# A helical minibinder against a primase/polymerase domain

The target is a DNA primase/polymerase bifunctional N-terminal domain-containing protein, possibly represented here by just one domain.

Target sequence: MRSRTAWVRCDGKRPITLAGAPASSTDPGTWSGWSQVRRATAGDGFGTMLGDGLGCWDLDHFDDQGARAFIDRIDEPIIFAERSVSGHGFHIFVRTDEAPGRRTGNIEFYSRHRFIRVTGDQFV

The starting binder has 64 residues: MTKREQFLEQLNNEFILFQLSLGRKTGKFEKDLKIYYEDFKEFATYEEFKETAKELVEKYEKKQ

The two are predicted to dock like this:
């Protein structure tokens, strides 16, 4: 995950380049490496673009017990799980082939063409 | 929920409309439409997707 050149800075939920211009989930020319985004100061955070084997389950309005139960039932190999920036949700990063996004209630799954703000607040 | 309702719920999304609006302002709208359409093929034809996306992006931009 860190070795990918798919990292961006962000303002809230909006991806931006290292220079602070809007970044595009369909234009890899707006993306950077892990070390670059960790050193940069534009915006208030950073995140990653999904695709090329990286997907994410995005759980909203889940408590810890519910998130744990969901994680235990995931079929994809899990890379890591974290709490979202709001504190009301979770991101579960997985290895997966690219597929259309899906949404069912408070559960979303994306494996391409989306930005996920990364907190690093690991959930175990 | 009907397929049409699912289509609109997924397309009328803050992130997608922001990204499509960015593409329109930077001369990439048609390219971005073709890319995002890969995620909507089960809901609509490309022409239906394109026309709906144009309408939603226009509404999104007016509210900015």
């Amino acid at each position: 995950m860190r070795s990918r050149t798919a990292w961006v800075r962000c303002d809230g939920k909006r991806p931006i380049t290292l220079a602070g211009a809007p970044a595009s989930s369909t234009d890899p020319g707006t993306w950077s490496g892990w070390s670059q985004v960790r050193r940069a100061t534009a915006g208030d955070g950073f995140g990653t673009m999904l695709g090329d084997g990286l997907g994410c389950w995005d759980l909203d309005h889940f408590d810890d017990q519910g998130a744990r139960a969901f994680i235990d039932r995931i079929d994809e190999p899990i890379i890591f799980a974290e709490r979202s920036v709001s504190g009301h949700g979770f991101h579960i990063f997985v290895r997966t082939d690219e597929a259309p996004g899906r949404r069912t209630g408070n559960i979303e799954f994306y494996s391409r063409h989306r930005f996920i703000r990364v907190t690093g607040d690991q959930f175990v | 929920m009907t397929k049409r309702e699912q289509f609109l719920e997924q397309l009328n999304n803050e992130f997608i409309l922001f990204q499509l609006s960015l593409g329109r302002k930077t001369g990439k709208f048609e390219k971005d439409l073709k890319i995002y359409y890969e995620d909507f093929k089960e809901f609509a034809t490309y022409e239906e997707f394109k026309e709906t996306a144009k309408e939603l992006v226009e509404k999104y931009e007016k509210k900015q």

The target's site combines strand residues, including Arg14, Pro15, His113 and Arg114, with loop residues, including Pro22 to Asp27, Pro100 and Arg112. All structures and changes in binding described here are predicted rather than measured. Each step mutates the working design, the best binder so far, and is compared with it.

## Binder helix 4 and the central helices

Step 1. With p.Tyr60Phe in place, the binder is predicted to roughly match the working design. Tyr60, in helix 4, hydrogen-bonds to target Arg14, whereas phenylalanine lacks the hydroxyl and only grazes it. Binder Asp39 also loses its hydrogen bond to target His113. Neither bond appears essential, and Tyr60 stays.

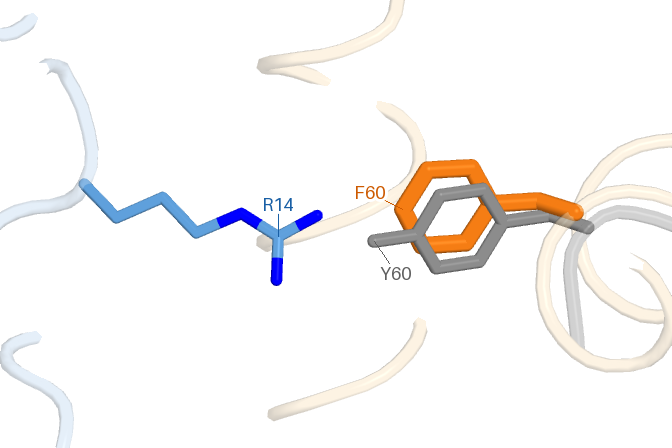
Binder p.Tyr60Phe beside target Arg14, with the old side chain gray, the new one orange and target residues blue. Only one of the repeated predictions is pictured each time, with dashes for its possible hydrogen bonds; the discussion ignores those that don't recur across predictions.

Step 2. The p.Tyr36Asn variant is expected to bind far less strongly. In helix 3, Tyr36 rests against target Thr26 and His113 and hydrogen-bonds to Ser25. With asparagine, no reliable placement emerges, perhaps because a small amide cannot replace the ring's broad surface.

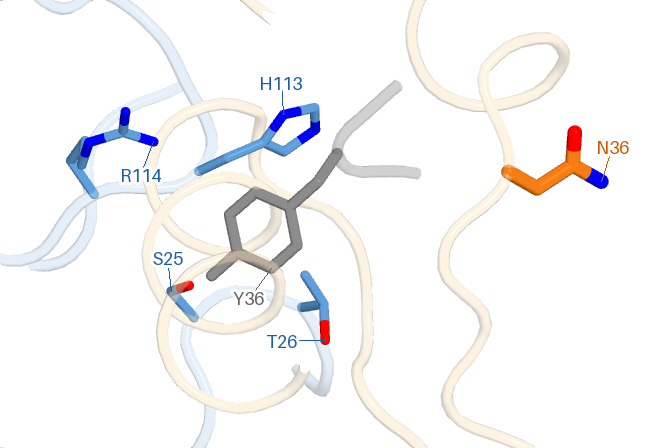
p.Tyr36Asn overlaid on the earlier pose, near target Ser25, Thr26 and His113.

Step 3. Once p.Gln10Ser, p.Ile16Gln, p.Gln19Phe and p.Tyr36Gln are introduced, the predicted interaction weakens sharply. Gln10 has little contact to lose, but Ile16 lies against target Arg114, and Gln19 hydrogen-bonds to target Ala23 and Ser25, which a phenylalanine side chain cannot do. The Tyr36 ring goes too. The pose becomes uncertain, and no single mutation can be blamed.

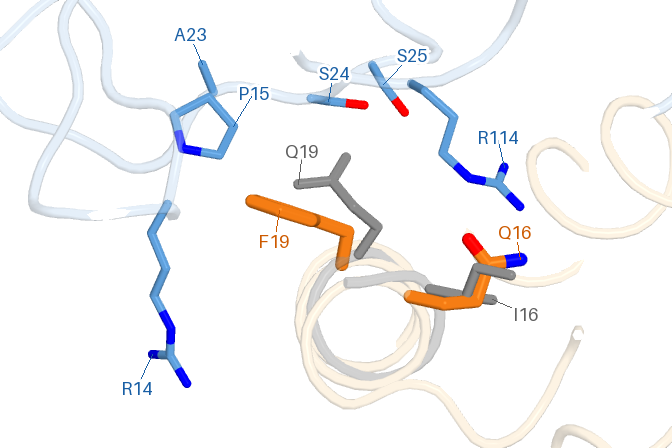
p.Gln19Phe and p.Ile16Gln overlaid on the earlier pose, near target Ala23 to Ser25 and Arg114.

Step 4. For the variant combining p.Phe18Tyr, p.Leu22Ile, p.Glu38Leu and p.Asp39Met, modelled engagement with the target fades badly. Phe18 originally contacts target Arg14, and Leu22 covers target Pro22 and Ser24. Glu38 bonds through its backbone to target Arg112, with which Asp39 forms a salt bridge. Removing both acids beside that arginine might explain the lack of a dependable pose, but their effects are not isolated.

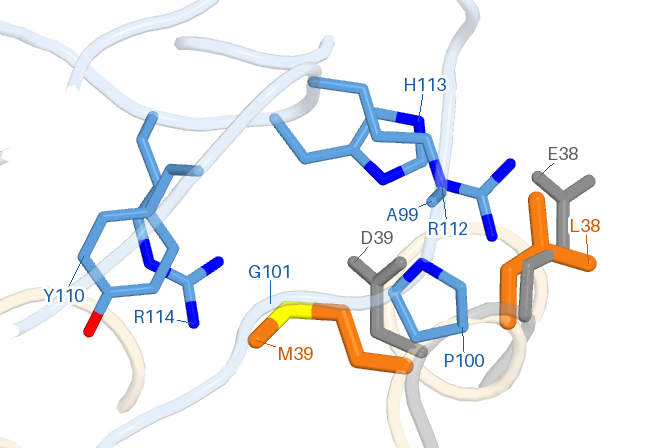
p.Asp39Met and p.Glu38Leu overlaid on the earlier pose, near target Pro100, Arg112 and His113.

Step 5. The prediction is that p.Ile35Gln greatly weakens binding. Ile35 shares target Thr26 and His113 with Tyr36, and the glutamine variant cannot be placed with confidence. This patch seems to favor nonpolar packing over a flexible amide, although both target residues are polar.

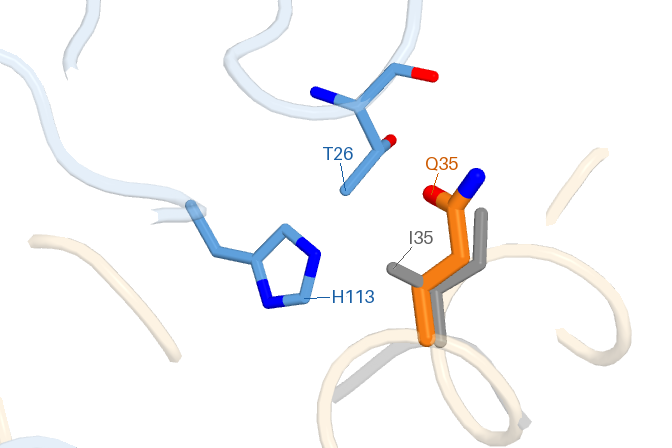
p.Ile35Gln overlaid on the earlier pose, beside target Thr26 and His113.

## The target's Arg103, Arg14 and Thr26

Step 6. With p.Glu9Lys, computed binding suffers. Glu9, in helix 1, forms a salt bridge with target Arg103, while lysine brings a like charge and hardly reaches it. The binder's Asp39 loses its bond to target His113 as well, but step 1 tolerates that, so charge reversal is the likelier cause.

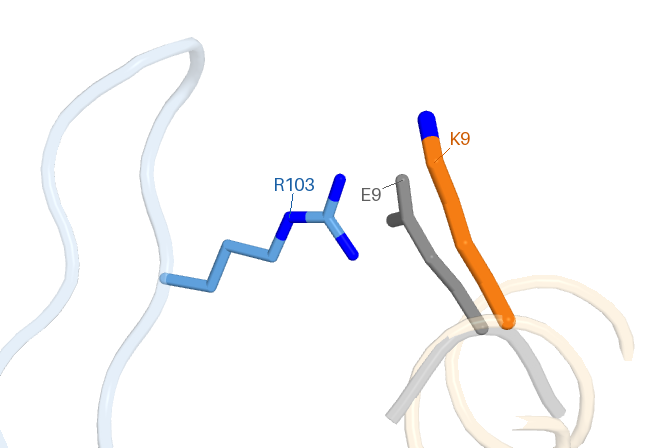
p.Glu9Lys beside target Arg103.

Step 7. Carrying p.Tyr60Asp, the binder is predicted to underperform the working design. An acid could in principle pair with target Arg14, but this short one keeps no stable target contact. Since phenylalanine is tolerated, the ring probably matters more than the hydroxyl, possibly for the binder's own fold.

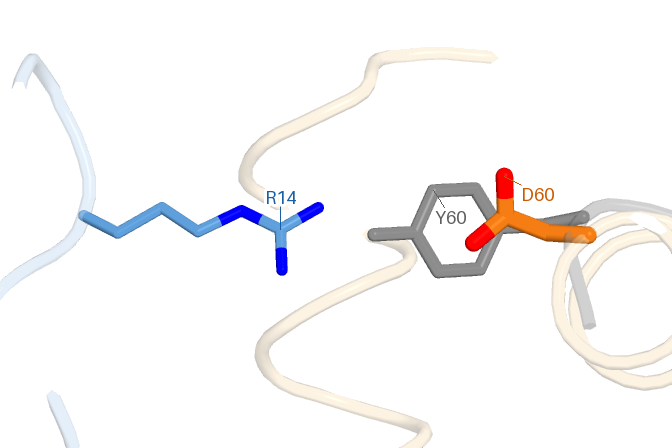
p.Tyr60Asp with target Arg14.

Step 8. The p.Asp32Leu variant is expected to bind much more weakly. Asp32, in helix 3, hydrogen-bonds to target Thr26. Leucine is similar in shape but cannot accept that bond, which may be why the pose is unresolved. The starting binder remains the working design.

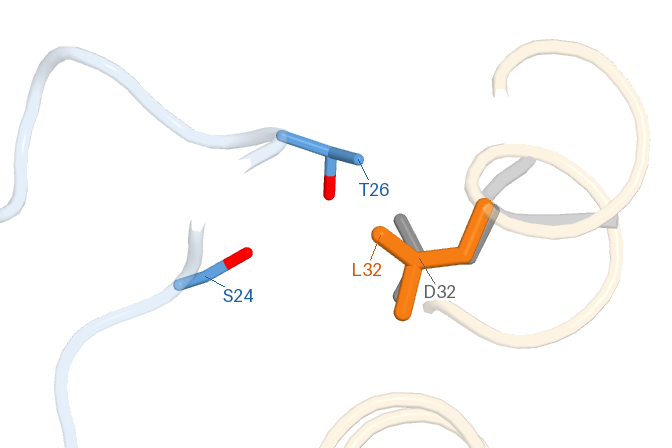
p.Asp32Leu overlaid on the earlier pose, near target Ser24 and Thr26.

## Along the target's Pro22 to Asp27 loop

Step 9. Once p.Leu22Asn is introduced, the modelled interaction strengthens. In helix 2, Leu22 touches target Pro22 and Ser24, while asparagine keeps only Pro22, and binder Gln19 loses its hydrogen bond to the target's Ser25 side chain. These contacts do not explain the gain. The mutation enters the working design.

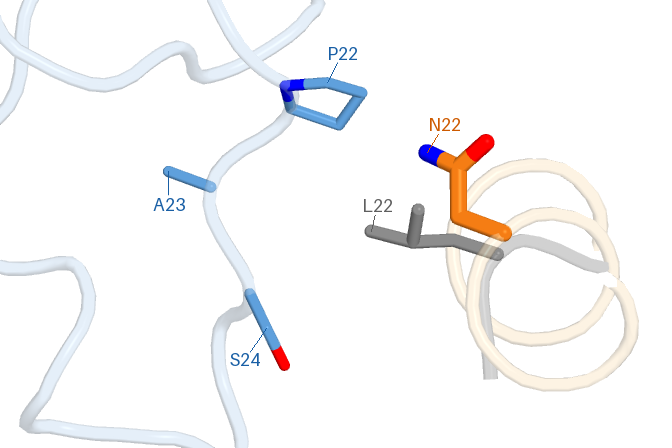
Binder p.Leu22Asn beside target Pro22, Ala23 and Ser24.

Step 10. The p.Lys28Arg variant's predicted engagement intensifies. Arginine, in helix 3, keeps the lysine's salt bridge with target Asp27, lies against that residue, and adds hydrogen bonds to the backbone and side chain of Thr26. Its broad guanidinium group plausibly suits these neighboring acceptors.

Elsewhere, binder Glu9 and Gln10 gain backbone-mediated bonds with target Arg103, and binder Asn13 bonds to target Tyr110. Binder Glu14, Ile16 and Asn22 lose their contacts with target Arg14, Arg114 and Pro22, respectively. Arg28 is carried forward.

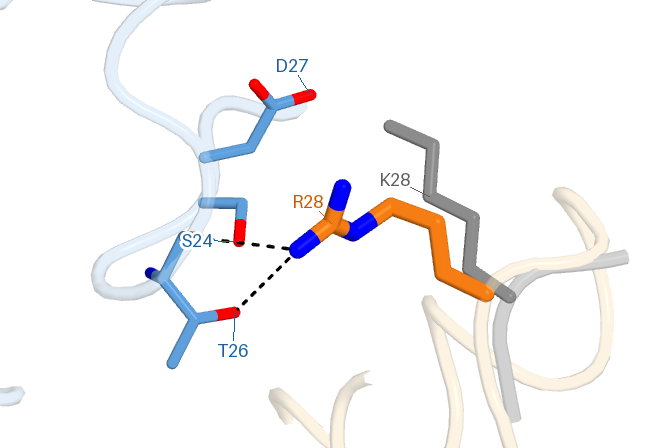
p.Lys28Arg beside target Ser24, Thr26 and Asp27.

Step 11. Together, p.Glu9Gly, p.Gln10Met, p.Arg28Pro and p.Asp39Glu are expected to weaken binding severely. The mutations alter both binder residues bonded to target Arg103, remove the Arg28 side chain, and lengthen the acid that meets target Arg112 and His113. Glycine and proline can also destabilize helices. No trustworthy pose remains to distinguish these causes.

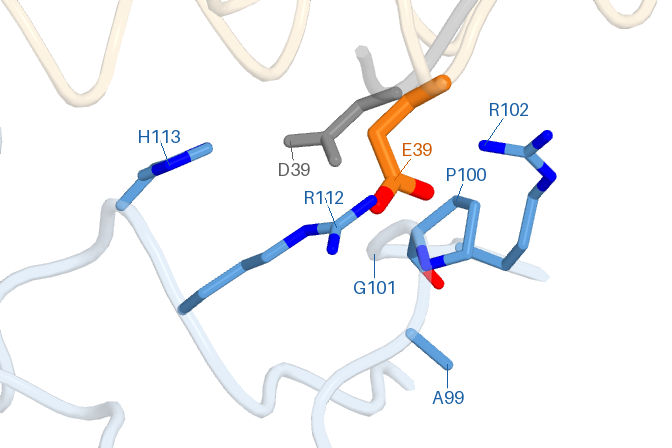
p.Asp39Glu overlaid on the earlier pose, near target Pro100, Arg112 and His113.

Step 12. With the combination of p.Asn13Asp, p.Phe15Leu, p.Gln19Asp and p.Glu47Lys, computed binding improves. Asp13, in a binder loop, trades hydrogen bonds to target Tyr110 and Arg114 for a salt bridge with Arg114. Leu15 keeps only Arg114 from the phenylalanine's wider footprint on target Pro15, Ser25, Arg114 and Phe115. Asp19 gives up target Ala23 but bonds to Ser25 and touches Ser24. Binder position 47 has no lasting target contact either way.

Binder Phe18 now reaches target Pro15 and Pro22, and binder Asn22 regains Pro22. The bonds from binder Glu9 and Gln10 to target Arg103 disappear, as does that from Tyr36 to target Ser25. The new salt bridge may help, but credit belongs to the set, and all four mutations are kept.

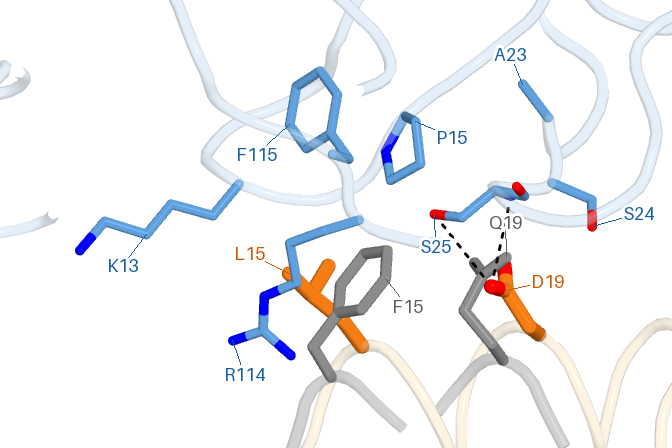
p.Phe15Leu and p.Gln19Asp near target Pro15, Ser24, Ser25 and Arg114.

Step 13. With p.Asp32Tyr in place, the binder is predicted to fall far short of the working design. Tyrosine can hydrogen-bond, but its hydroxyl sits much farther out than the carboxylate that meets target Thr26, and the binder's placement becomes doubtful. Taken with leucine, this suggests a need for a short acceptor.

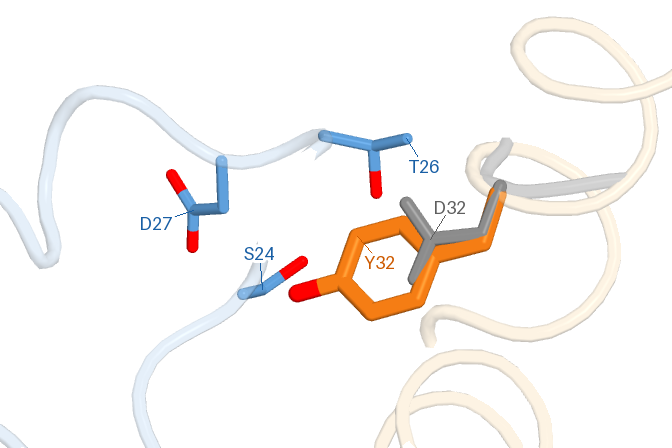
p.Asp32Tyr overlaid on the earlier pose, near target Ser24, Thr26 and Asp27.

## Around the target's Arg14 and Arg114

Step 14. The variant with p.Leu15Arg, p.Phe18Ser, p.Arg28Phe and p.Gln64Leu is expected to bind far less strongly. It puts a positive charge where Leu15 meets target Arg114 and removes the ring covering target Arg14, Pro15 and Pro22. It also removes the side chains bonded to target Asp27 and, from the binder's C-terminus, Arg14. The pose is unreliable, and any of these changes could contribute.

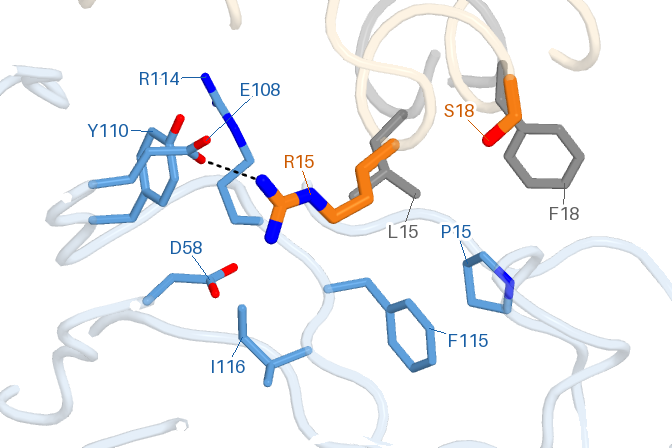
p.Leu15Arg and p.Phe18Ser with target Pro15, Arg114 and Phe115.

Step 15. Once p.Phe18Met is introduced, the modelled interaction stays about the same. Methionine still lies against target Arg14 but leaves both prolines, and binder Tyr60 loses its bond to Arg14. A sizeable nonpolar side chain seems sufficient here. The working design retains Phe18.

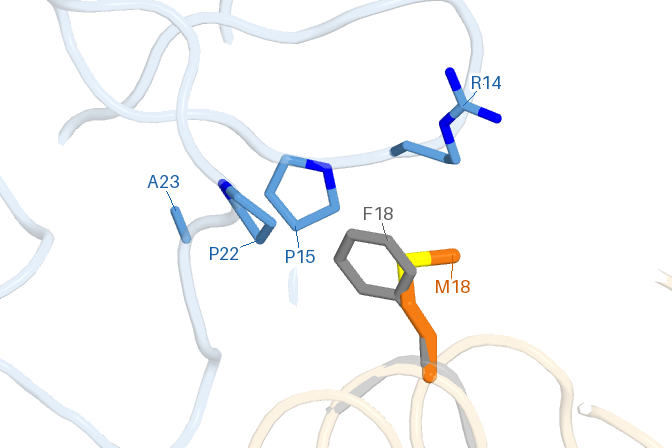
p.Phe18Met beside target Arg14, Pro15 and Pro22.

Step 16. The p.Asp13Trp variant's computed engagement drops steeply. The salt bridge with target Arg114 gives way to glancing contact with Glu108 and Arg114. Binder Glu9 and Glu14 regain salt bridges with target Arg103 and Arg14, without making up the loss. This position appears to prefer a small acid to a bulky ring.

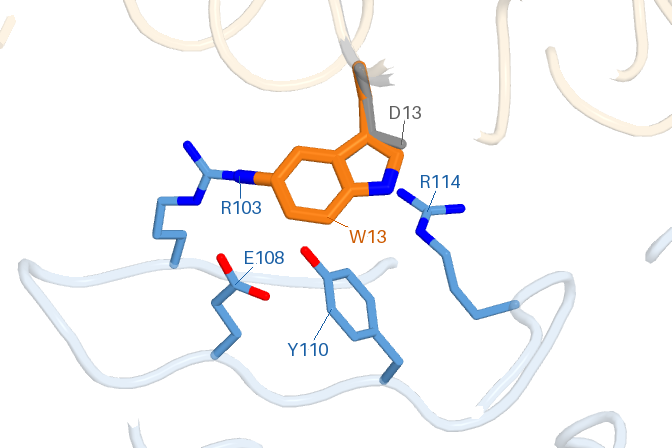
p.Asp13Trp near target Glu108, Tyr110 and Arg114.

## Binder helix 3

Step 17. The prediction for p.Glu38Phe is much weaker binding. Glu38 bonds to target Arg112 through its backbone, which phenylalanine also has, so that contact does not explain why no convincing pose is found. Losing negative charge near the arginine is one possibility.

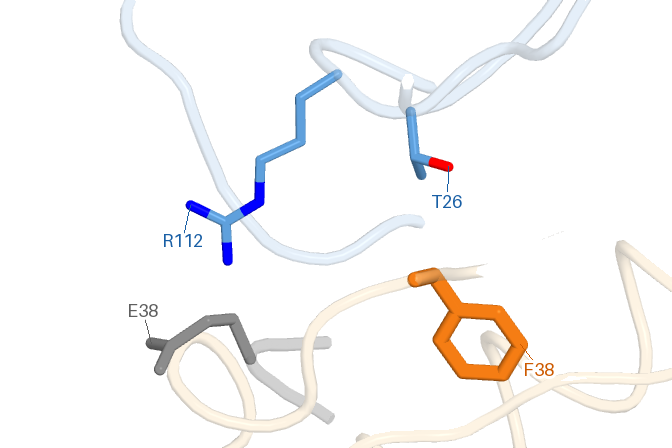
p.Glu38Phe overlaid on the earlier pose, with target Thr26 and Arg112.

Step 18. With p.Tyr36Met, predicted binding suffers heavily. Methionine holds none of the ring's contacts with target Thr26 and His113, while binder Phe18 leaves target Pro22 and binder Asp19 leaves target Ser24. Asparagine and methionine each fare badly here, suggesting that the flat ring matters more than polarity or hydrophobicity alone.

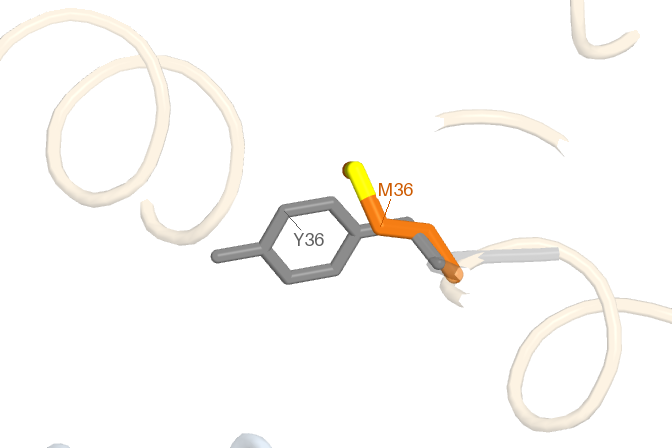
p.Tyr36Met with the earlier binder overlaid on the new pose, and no target residue near enough to draw.

## What the target wants from a binder

The best design overall comes from step 12 and carries p.Asn13Asp, p.Phe15Leu, p.Gln19Asp, p.Leu22Asn, p.Lys28Arg and p.Glu47Lys. It is predicted to bind far better than the starting binder, with a confidently modelled interface.

Final sequence: MTKREQFLEQLNDELILFDLSNGRKTGRFEKDLKIYYEDFKEFATYKEFKETAKELVEKYEKKQ

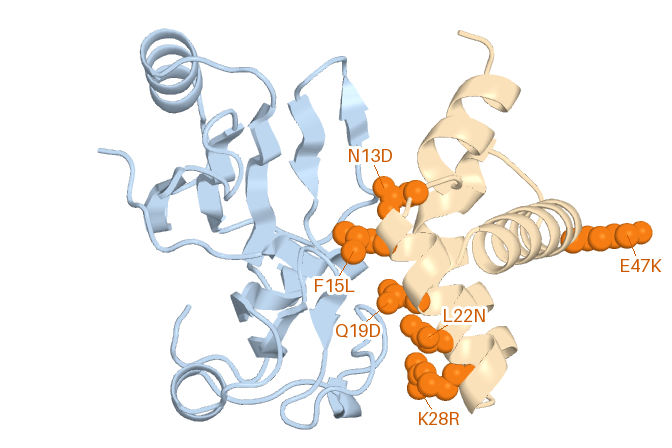
The whole final complex, with the target pale blue, the binder pale orange and side chains changed from the start as orange spheres.

The predictions favor an interface built on binder helix 3. It needs nonpolar Ile35 and aromatic Tyr36 against target Thr26 and His113, a short acceptor at position 32 for Thr26, and arginine at position 28 for Thr26 and Asp27. They also favor acids near the target's arginines: Asp13 by Arg114, and Glu38 and Asp39 by Arg112, although Asp39 is never changed alone.

In binder helix 2, the predictions favor asparagine over leucine at position 22 and accept phenylalanine or methionine at position 18. Leu15 and Asp19 are supported only as part of a combination. Binder position 60 seems to need its ring more than its hydroxyl. The changes to avoid are a positive charge facing target Arg103, bulky rings at binder positions 13, 32 and 38, and loss of the packing at positions 35 and 36.